# Mutating a nanobody against a Methanobrevibacter VapC toxin

The target is a type II toxin-antitoxin system VapC family toxin from Methanobrevibacter.

Target sequence: MKYFVDSSYIIALIKEDDSLHDKSLEFLDLLDSNDCYINDLIINEVITVIGNKIDLKTANLAYGLLNSTFNIINGCSIKNFNEKTMIHYNKFSTKLSFTDCSIITCMKSENIKNLISFDNEFKKVNSITLIN

Starting nanobody, numbered sequentially: QVQLQESGGGLVQAGGSLRLSCAASGRRSRLLIMGWFRQAPGKEREFVTAILRISGITNYADSVKGRFTISRDNAKNTAYLQMNSLKPEDTAVYYCAGSNSLGALLGDDFAYWGQGTQVTVSS

Co-folded model of the target and the binder:
Amino acid sequence: MKYFVDSSYIIALIKEDDSLHDKSLEFLDLLDSNDCYINDLIINEVITVIGNKIDLKTANLAYGLLNSTFNIINGCSIKNFNEKTMIHYNKFSTKLSFTDCSIITCMKSENIKNLISFDNEFKKVNSITLIN
Amino acid sequence: QVQLQESGGGLVQAGGSLRLSCAASGRRSRLLIMGWFRQAPGKEREFVTAILRISGITNYADSVKGRFTISRDNAKNTAYLQMNSLKPEDTAVYYCAGSNSLGALLGDDFAYWGQGTQVTVSS
């Protein structure tokens, strides 16, 4: 199965004092046995958050985890990436961030239906099965 | 509630090999990090190695690099330590350890510990 994974899940996995940390550990078997995807915007967000909220040492470990665990989709390789993402952004009337909408664009491009995320705003997206 | 059980310790001559196993069981036994520490008589417990479950990234203490290899079988919830080219100074009680903190990959913040298994390397 193919799974896309967003920043909310990854941050919960890395930040031990996150209220959803224990919940995030329940998905480790799923990550182990499936093809899991992120995009370059998720790397940007995760590293920025972990560096600011924890420290640089943990941000370096997080970068290693991201590069070794996930297939990384480069948005620039998707034709009309930003235009497609803006279509989603308009559709959801800022209820989903532009980065959230970039996930929808990448999932459609790679024919990925399942999203691991703790962001319940994704329930509004009919084409996605939200795993939480 | 996580239980860690080591096996595979024993007596071996210098230059020999041993393979240690650590099975994790119990509730929430899917640990993010598994690793090995050792404690020689009269010394503090020291970090040997650790492995990240989901990607297999490893870290090794300098004293064992090139001789020891950590691996895991996630389906069995088990980590392995292959110890080659053993030296008398490797003689210690070896402890399996586990953590759900990413920092444990560097040897910090291990929360779960096995009972230990004796490794003795004779000259």

All structures and binding effects described here were computed by a prediction model, not measured in the laboratory.

## 1. I54L/L105F/L106W

Together, I54L in CDR2 and L105F/L106W in CDR3 left predicted binding about the same. Leu54 kept isoleucine's contacts with target Leu28, Leu31 and Thr69 but lost Leu65, and binder Ser55 disengaged from target Ser68 and Thr69. Both new aromatics lay against target Leu61, perhaps compensating. The starting design remained the running best.

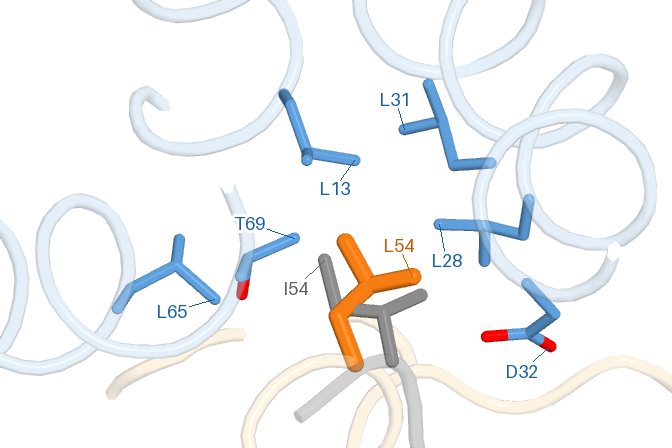
I54L near target Leu28, Leu31 and Thr69, with the old side chain gray, the new one orange and target residues blue. In every panel, a dashed line is a polar contact in that particular model; the discussion ignores those that don't recur across predictions.

## 2. S55T/L106G

S55T in CDR2 with L106G in CDR3 was predicted to weaken binding greatly. Ser55 had hydrogen-bonded to target Ser68, and Leu106 had covered target Lys57 and Leu61. The mutant could not be placed reliably, so the damage cannot be traced to either mutation.

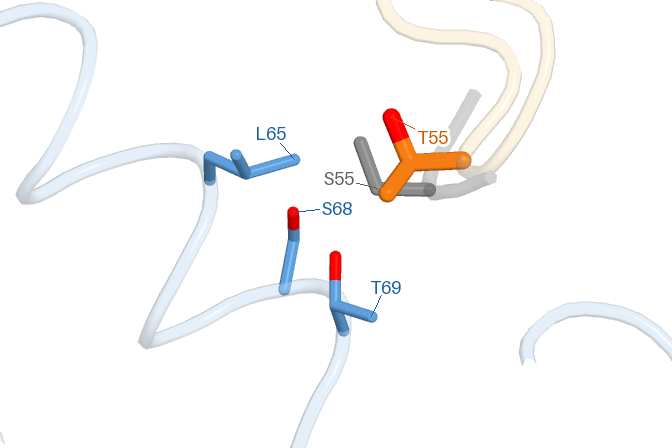
S55T beside target Leu65, Ser68 and Thr69.

## 3. I54N

The modelled interaction got weaker with I54N. Asparagine hydrogen-bonded to target Asp32 but gave up isoleucine's packing against Leu28, Leu31, Leu65 and Thr69, while binder Ser55 lost its contacts. In this version of CDR2, the polar bond apparently could not repay those losses.

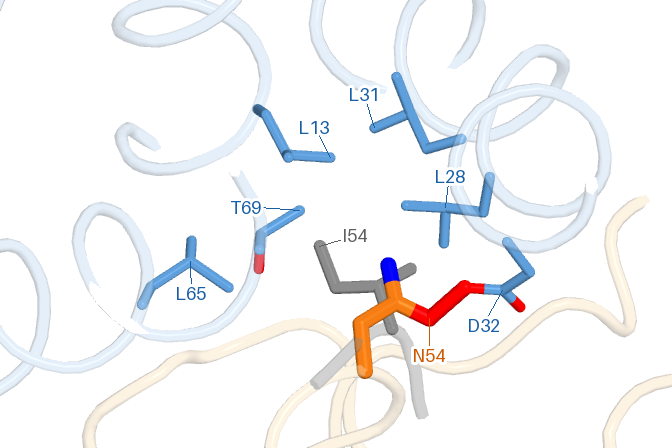
I54N among target Leu28, Leu31, Asp32 and Thr69.

## 4. R28Y/I54R

Combining R28Y in CDR1 with I54R was predicted to destabilize the complex severely. Tyr28 lost arginine's salt bridge to target Asp22 and only grazed Glu26. Arg54 traded packing on the target's leucines for hydrogen bonds to the backbone of Leu31 and Thr69.

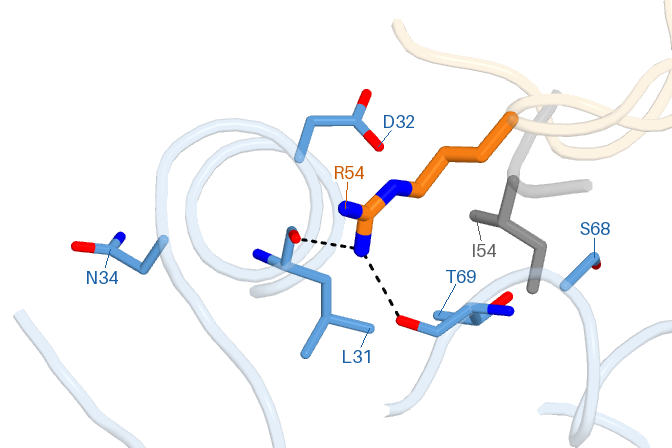
I54R near target Leu31, Asp32 and Thr69, with the old binder overlaid on the new pose.

## 5. R30K/I54R

R30K in CDR1 with I54R was less likely to bind, by the model. Lys30 preserved the salt bridge to target Asp29, and Arg54 again abandoned the leucines, making it the likelier culprit. The drop was smaller than in the previous mutant, perhaps because binder Arg28 was retained.

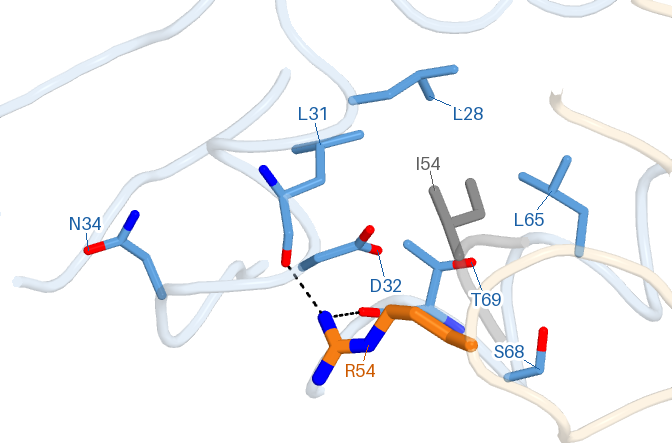
I54R beside target Leu28, Leu31, Asp32 and Thr69.

## 6. R53G/N100L

Predicted binding weakened with R53G in CDR2 and N100L in CDR3. Leu100 kept the packing on target Leu25 and the bond to His21, which uses the binder's backbone. Gly53 lost arginine's salt bridges to target Asp29 and Asp32 and its packing on Leu28, probably the costlier change.

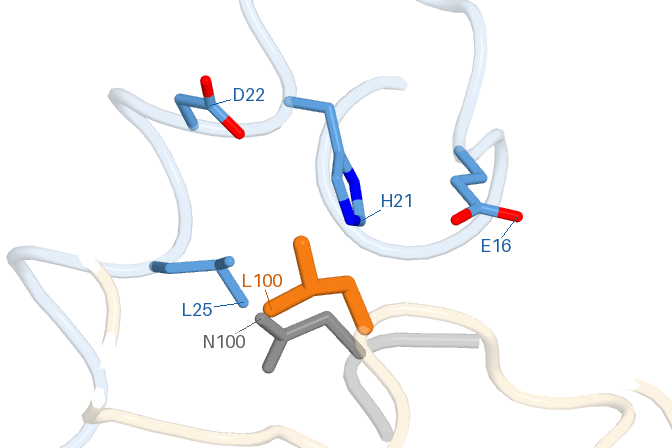
N100L next to target His21 and Leu25.

## 7. G103R/D108E

The CDR3 pair G103R/D108E was predicted to strengthen binding and became the running best. Where glycine had only brushed target Leu61, Arg103 reached Asp55 to form a salt bridge. Glu108 maintained aspartate's pairing with target Lys57, though binder Asn100 lost its bond to target His21. The added bridge plausibly explains the gain, but neither mutation was tested alone.

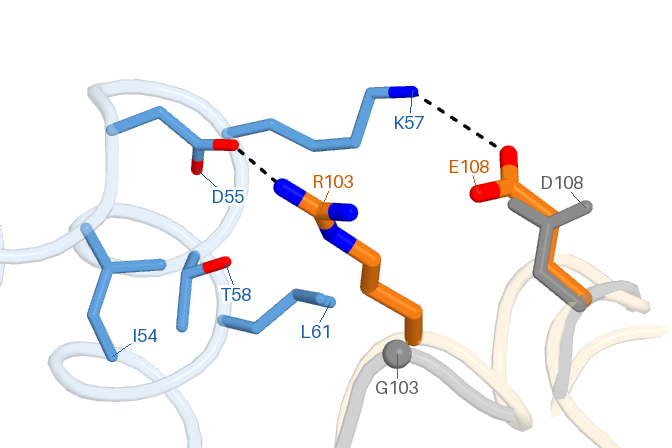
G103R and D108E near target Asp55 and Lys57.

## 8. R53F/S55G/I57M

With R53F/S55G/I57M in CDR2, the modelled interaction got stronger, and this mutant became the running best. Phe53 gave up arginine's salt bridges but lay across target Leu28, Asp29 and Asp32. Gly55 lost serine's bond to target Ser68, and Met57 exchanged contact with Ser68 for Leu61 while staying on Gly64. Binder Asn100 regained its bond to target His21, and binder Arg103 bonded to target Thr58. Better nonpolar coverage of the helices may have outweighed the lost polar contacts.

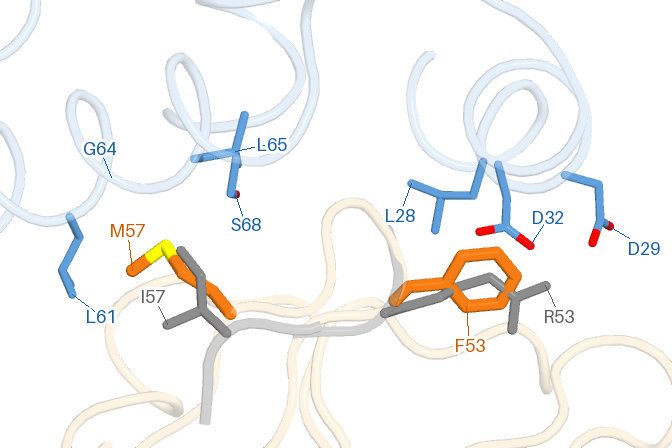
R53F and I57M against target Leu28, Asp32, Leu61 and Gly64.

## 9. I54L/S101K/L102A

I54L with the CDR3 mutations S101K/L102A made little difference to predicted binding and was not kept. Leu54 reproduced isoleucine's contacts, and Lys101 rested against target Glu16 where serine had hydrogen-bonded. Ala102 still touched target Ile14 but no longer reached Leu61 or Leu65, a loss that was apparently affordable or offset.

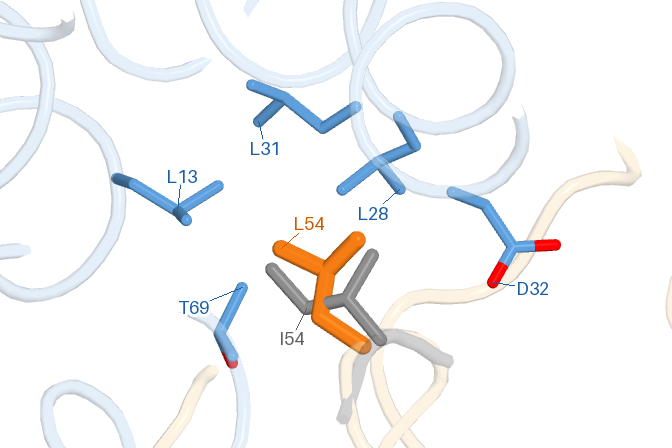
I54L among target Leu28, Leu31, Asp32 and Thr69.

## 10. G55N/R103S

G55N/R103S was far less likely to bind, by the model. Asn55 made hydrogen bonds to target Ser68 and Thr69, but binder Phe53 came off target Leu28 and Asp29. The short Ser103 lost arginine's bond to target Thr58. Either a disturbed CDR2 or the missing arginine could be responsible.

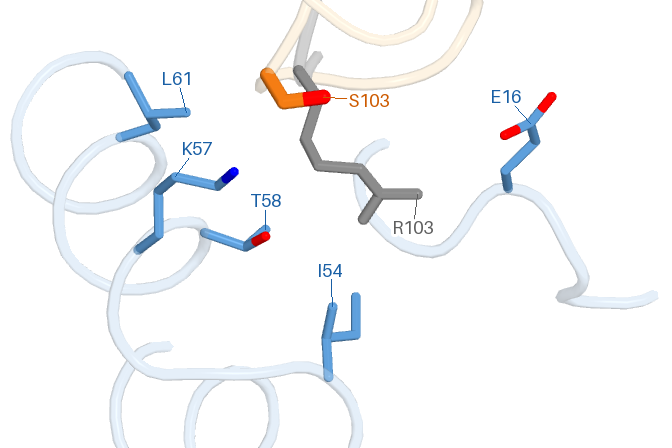
R103S near target Lys57, Thr58 and Leu61.

## 11. G55A

G55A alone was predicted to destabilize the complex. The added methyl touched target Ser68, but binder Phe53 and Ile54 both left target Asp32, and Ile54 shifted from Thr69 to Leu65. This loop seems to need glycine's small size or backbone freedom to sit well.

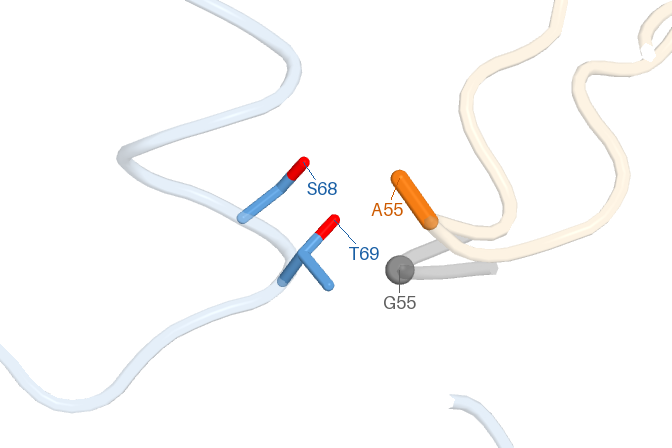
G55A beside target Ser68 and Thr69.

## 12. L102M

The modelled interaction was essentially unchanged by L102M, which was not adopted. Methionine covered target Ile14, Leu61 and Leu65 just as leucine had, as might be expected from a similarly sized nonpolar side chain.

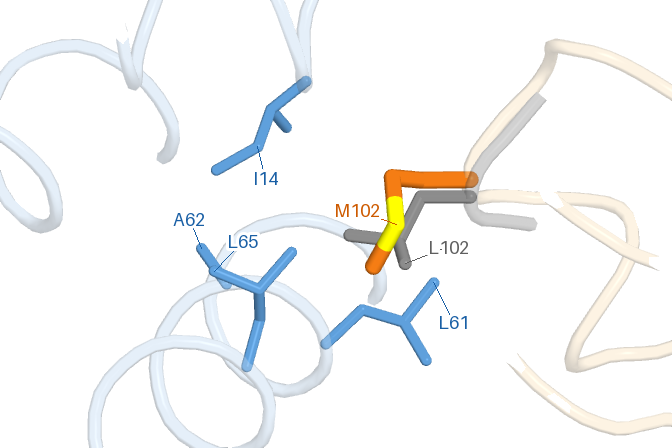
L102M against target Ile14, Leu61 and Leu65.

## 13. I54E/M57V/L102W

I54E/M57V/L102W was predicted to weaken binding sharply. Glu54 bonded to target Thr69 but left Leu28 and Leu31 and brought a negative charge close to Asp32. The shorter Val57 lost target Leu61. Trp102 kept leucine's contacts and added a bond to the backbone of target Leu13, so charge repulsion and lost CDR2 packing seem the likelier causes.

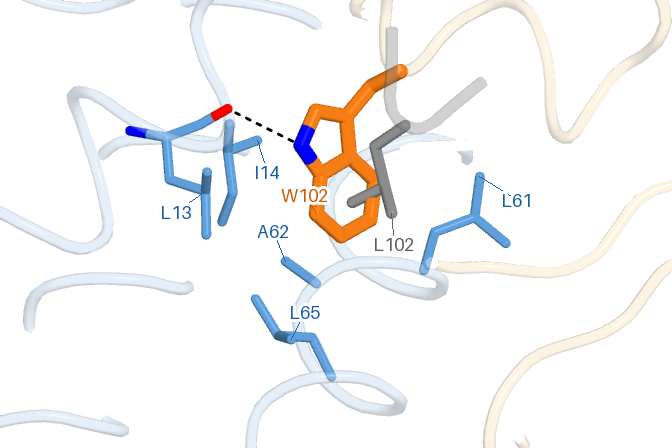
L102W among target Leu13, Ile14, Leu61 and Leu65.

## 14. L32Y/L105M/D109G

Predicted binding held steady with L32Y in CDR1 and L105M/D109G in CDR3, and the running best stood. Tyr32 extended beyond target Leu28 to Leu13 and Leu25, bonding to the Leu13 backbone. Removing binder Asp109 took a like charge away from target Glu16, while Met105 loosened the contact with target Leu61. Gains and losses may have cancelled.

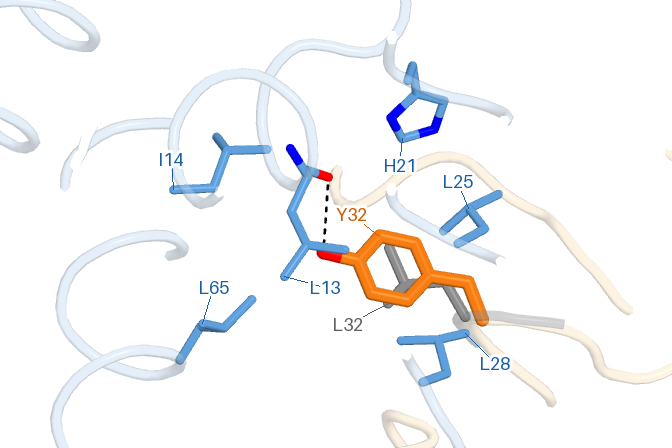
L32Y near target Leu13, Leu25 and Leu28.

## 15. L52P/G55R

The CDR2 pair L52P/G55R made the modelled interaction weaker. Proline lost leucine's contact with target Leu65. Arg55 bonded to the backbone of target Asp32 and Asn34, but binder Leu32 and Ile54 both slipped off target Leu28. The new hydrogen bonds seemingly came at the expense of the loop's fit.

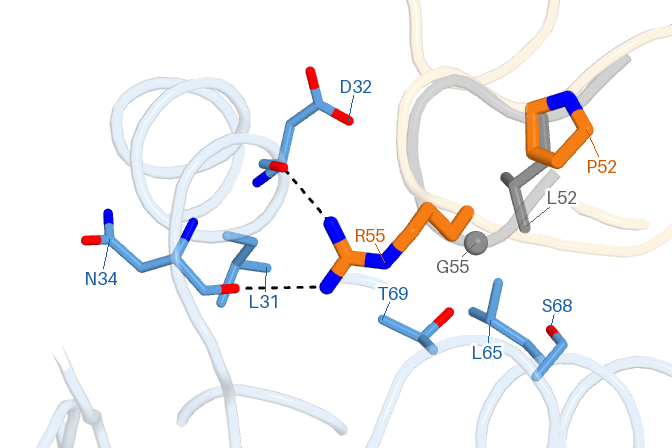
G55R and L52P near target Asp32, Asn34 and Leu65.

## 16. I54N

I54N, now in the remodelled CDR2, was predicted to stabilize the complex and became the running best. Asparagine surrendered isoleucine's packing and hydrogen-bonded to target Thr69, whereas in mutant 3 it had bonded to Asp32. Binder Arg30 gained a salt bridge to Asp32 and contacts with target Leu28 and Asp29. With binder Phe53 covering the nearby leucines, position 54 could probably afford to be polar.

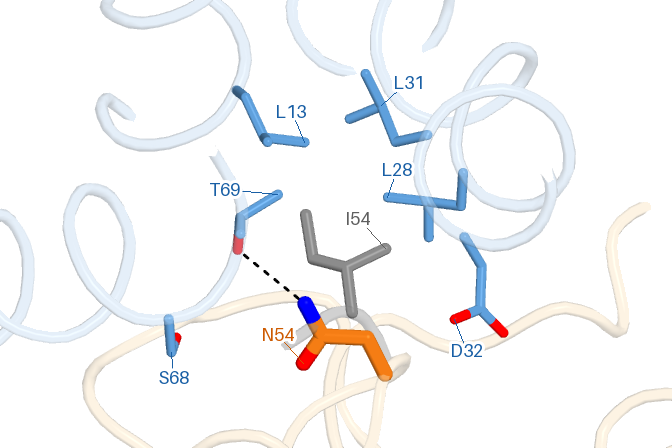
I54N near target Leu31, Asp32 and Thr69.

## 17. R28G/S99A

R28G in CDR1 with S99A in CDR3 had no appreciable effect on predicted binding and was not kept. By now binder Arg28 only skimmed target Asp22 and Glu26, and neither serine nor alanine at 99 made a lasting contact, so there was probably little to lose.

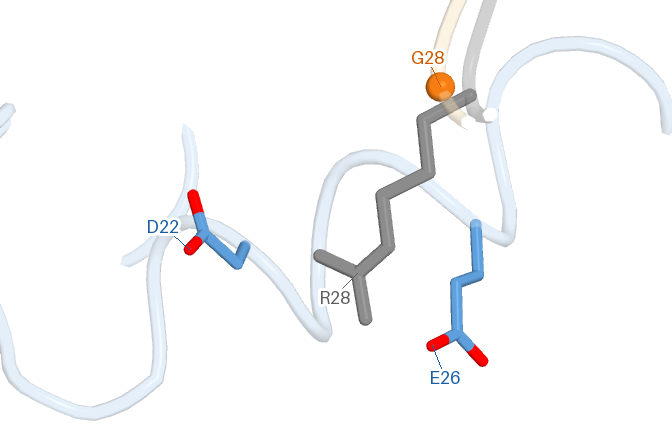
R28G near target Asp22 and Glu26.

## What the target wants

The best design overall was mutant 16, carrying R53F/I54N/S55G/I57M/G103R/D108E. It had a confidently modelled interface and was predicted to bind far more strongly than the starting nanobody.

Final sequence: QVQLQESGGGLVQAGGSLRLSCAASGRRSRLLIMGWFRQAPGKEREFVTAILFNGGMTNYADSVKGRFTISRDNAKNTAYLQMNSLKPEDTAVYYCAGSNSLRALLGEDFAYWGQGTQVTVSS

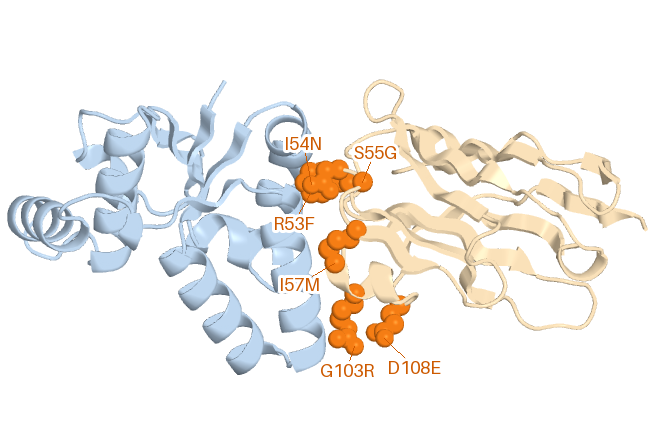
The final complex, with the target pale blue, the binder pale orange and the mutated side chains as orange spheres.

The predictions favor nonpolar cover for the target's helical face: binder Phe53 over target Leu28 and Leu31, and binder Met57, Leu102, Leu105 and Leu106 around target Leu61. Position 102 appears tolerant, accepting methionine as readily as leucine.

Around that core, they favor complementary charges: binder Arg30 against target Asp29 and Asp32, binder Arg103 against target Asp55, and binder Glu108 against target Lys57. Binder Asn54, Asn100, Ser101 and framework Asn74 add hydrogen bonds to target Thr69, His21, Glu16 and Asp32, respectively.

In the remodelled CDR2, the model prefers glycine at 55 and asparagine at 54, although that asparagine was unfavorable in the original loop. The predictions argue against charged residues at 54, against stripping the side chains at 53 or 106, and against shortening Arg103, though each of these was tested only alongside other mutations.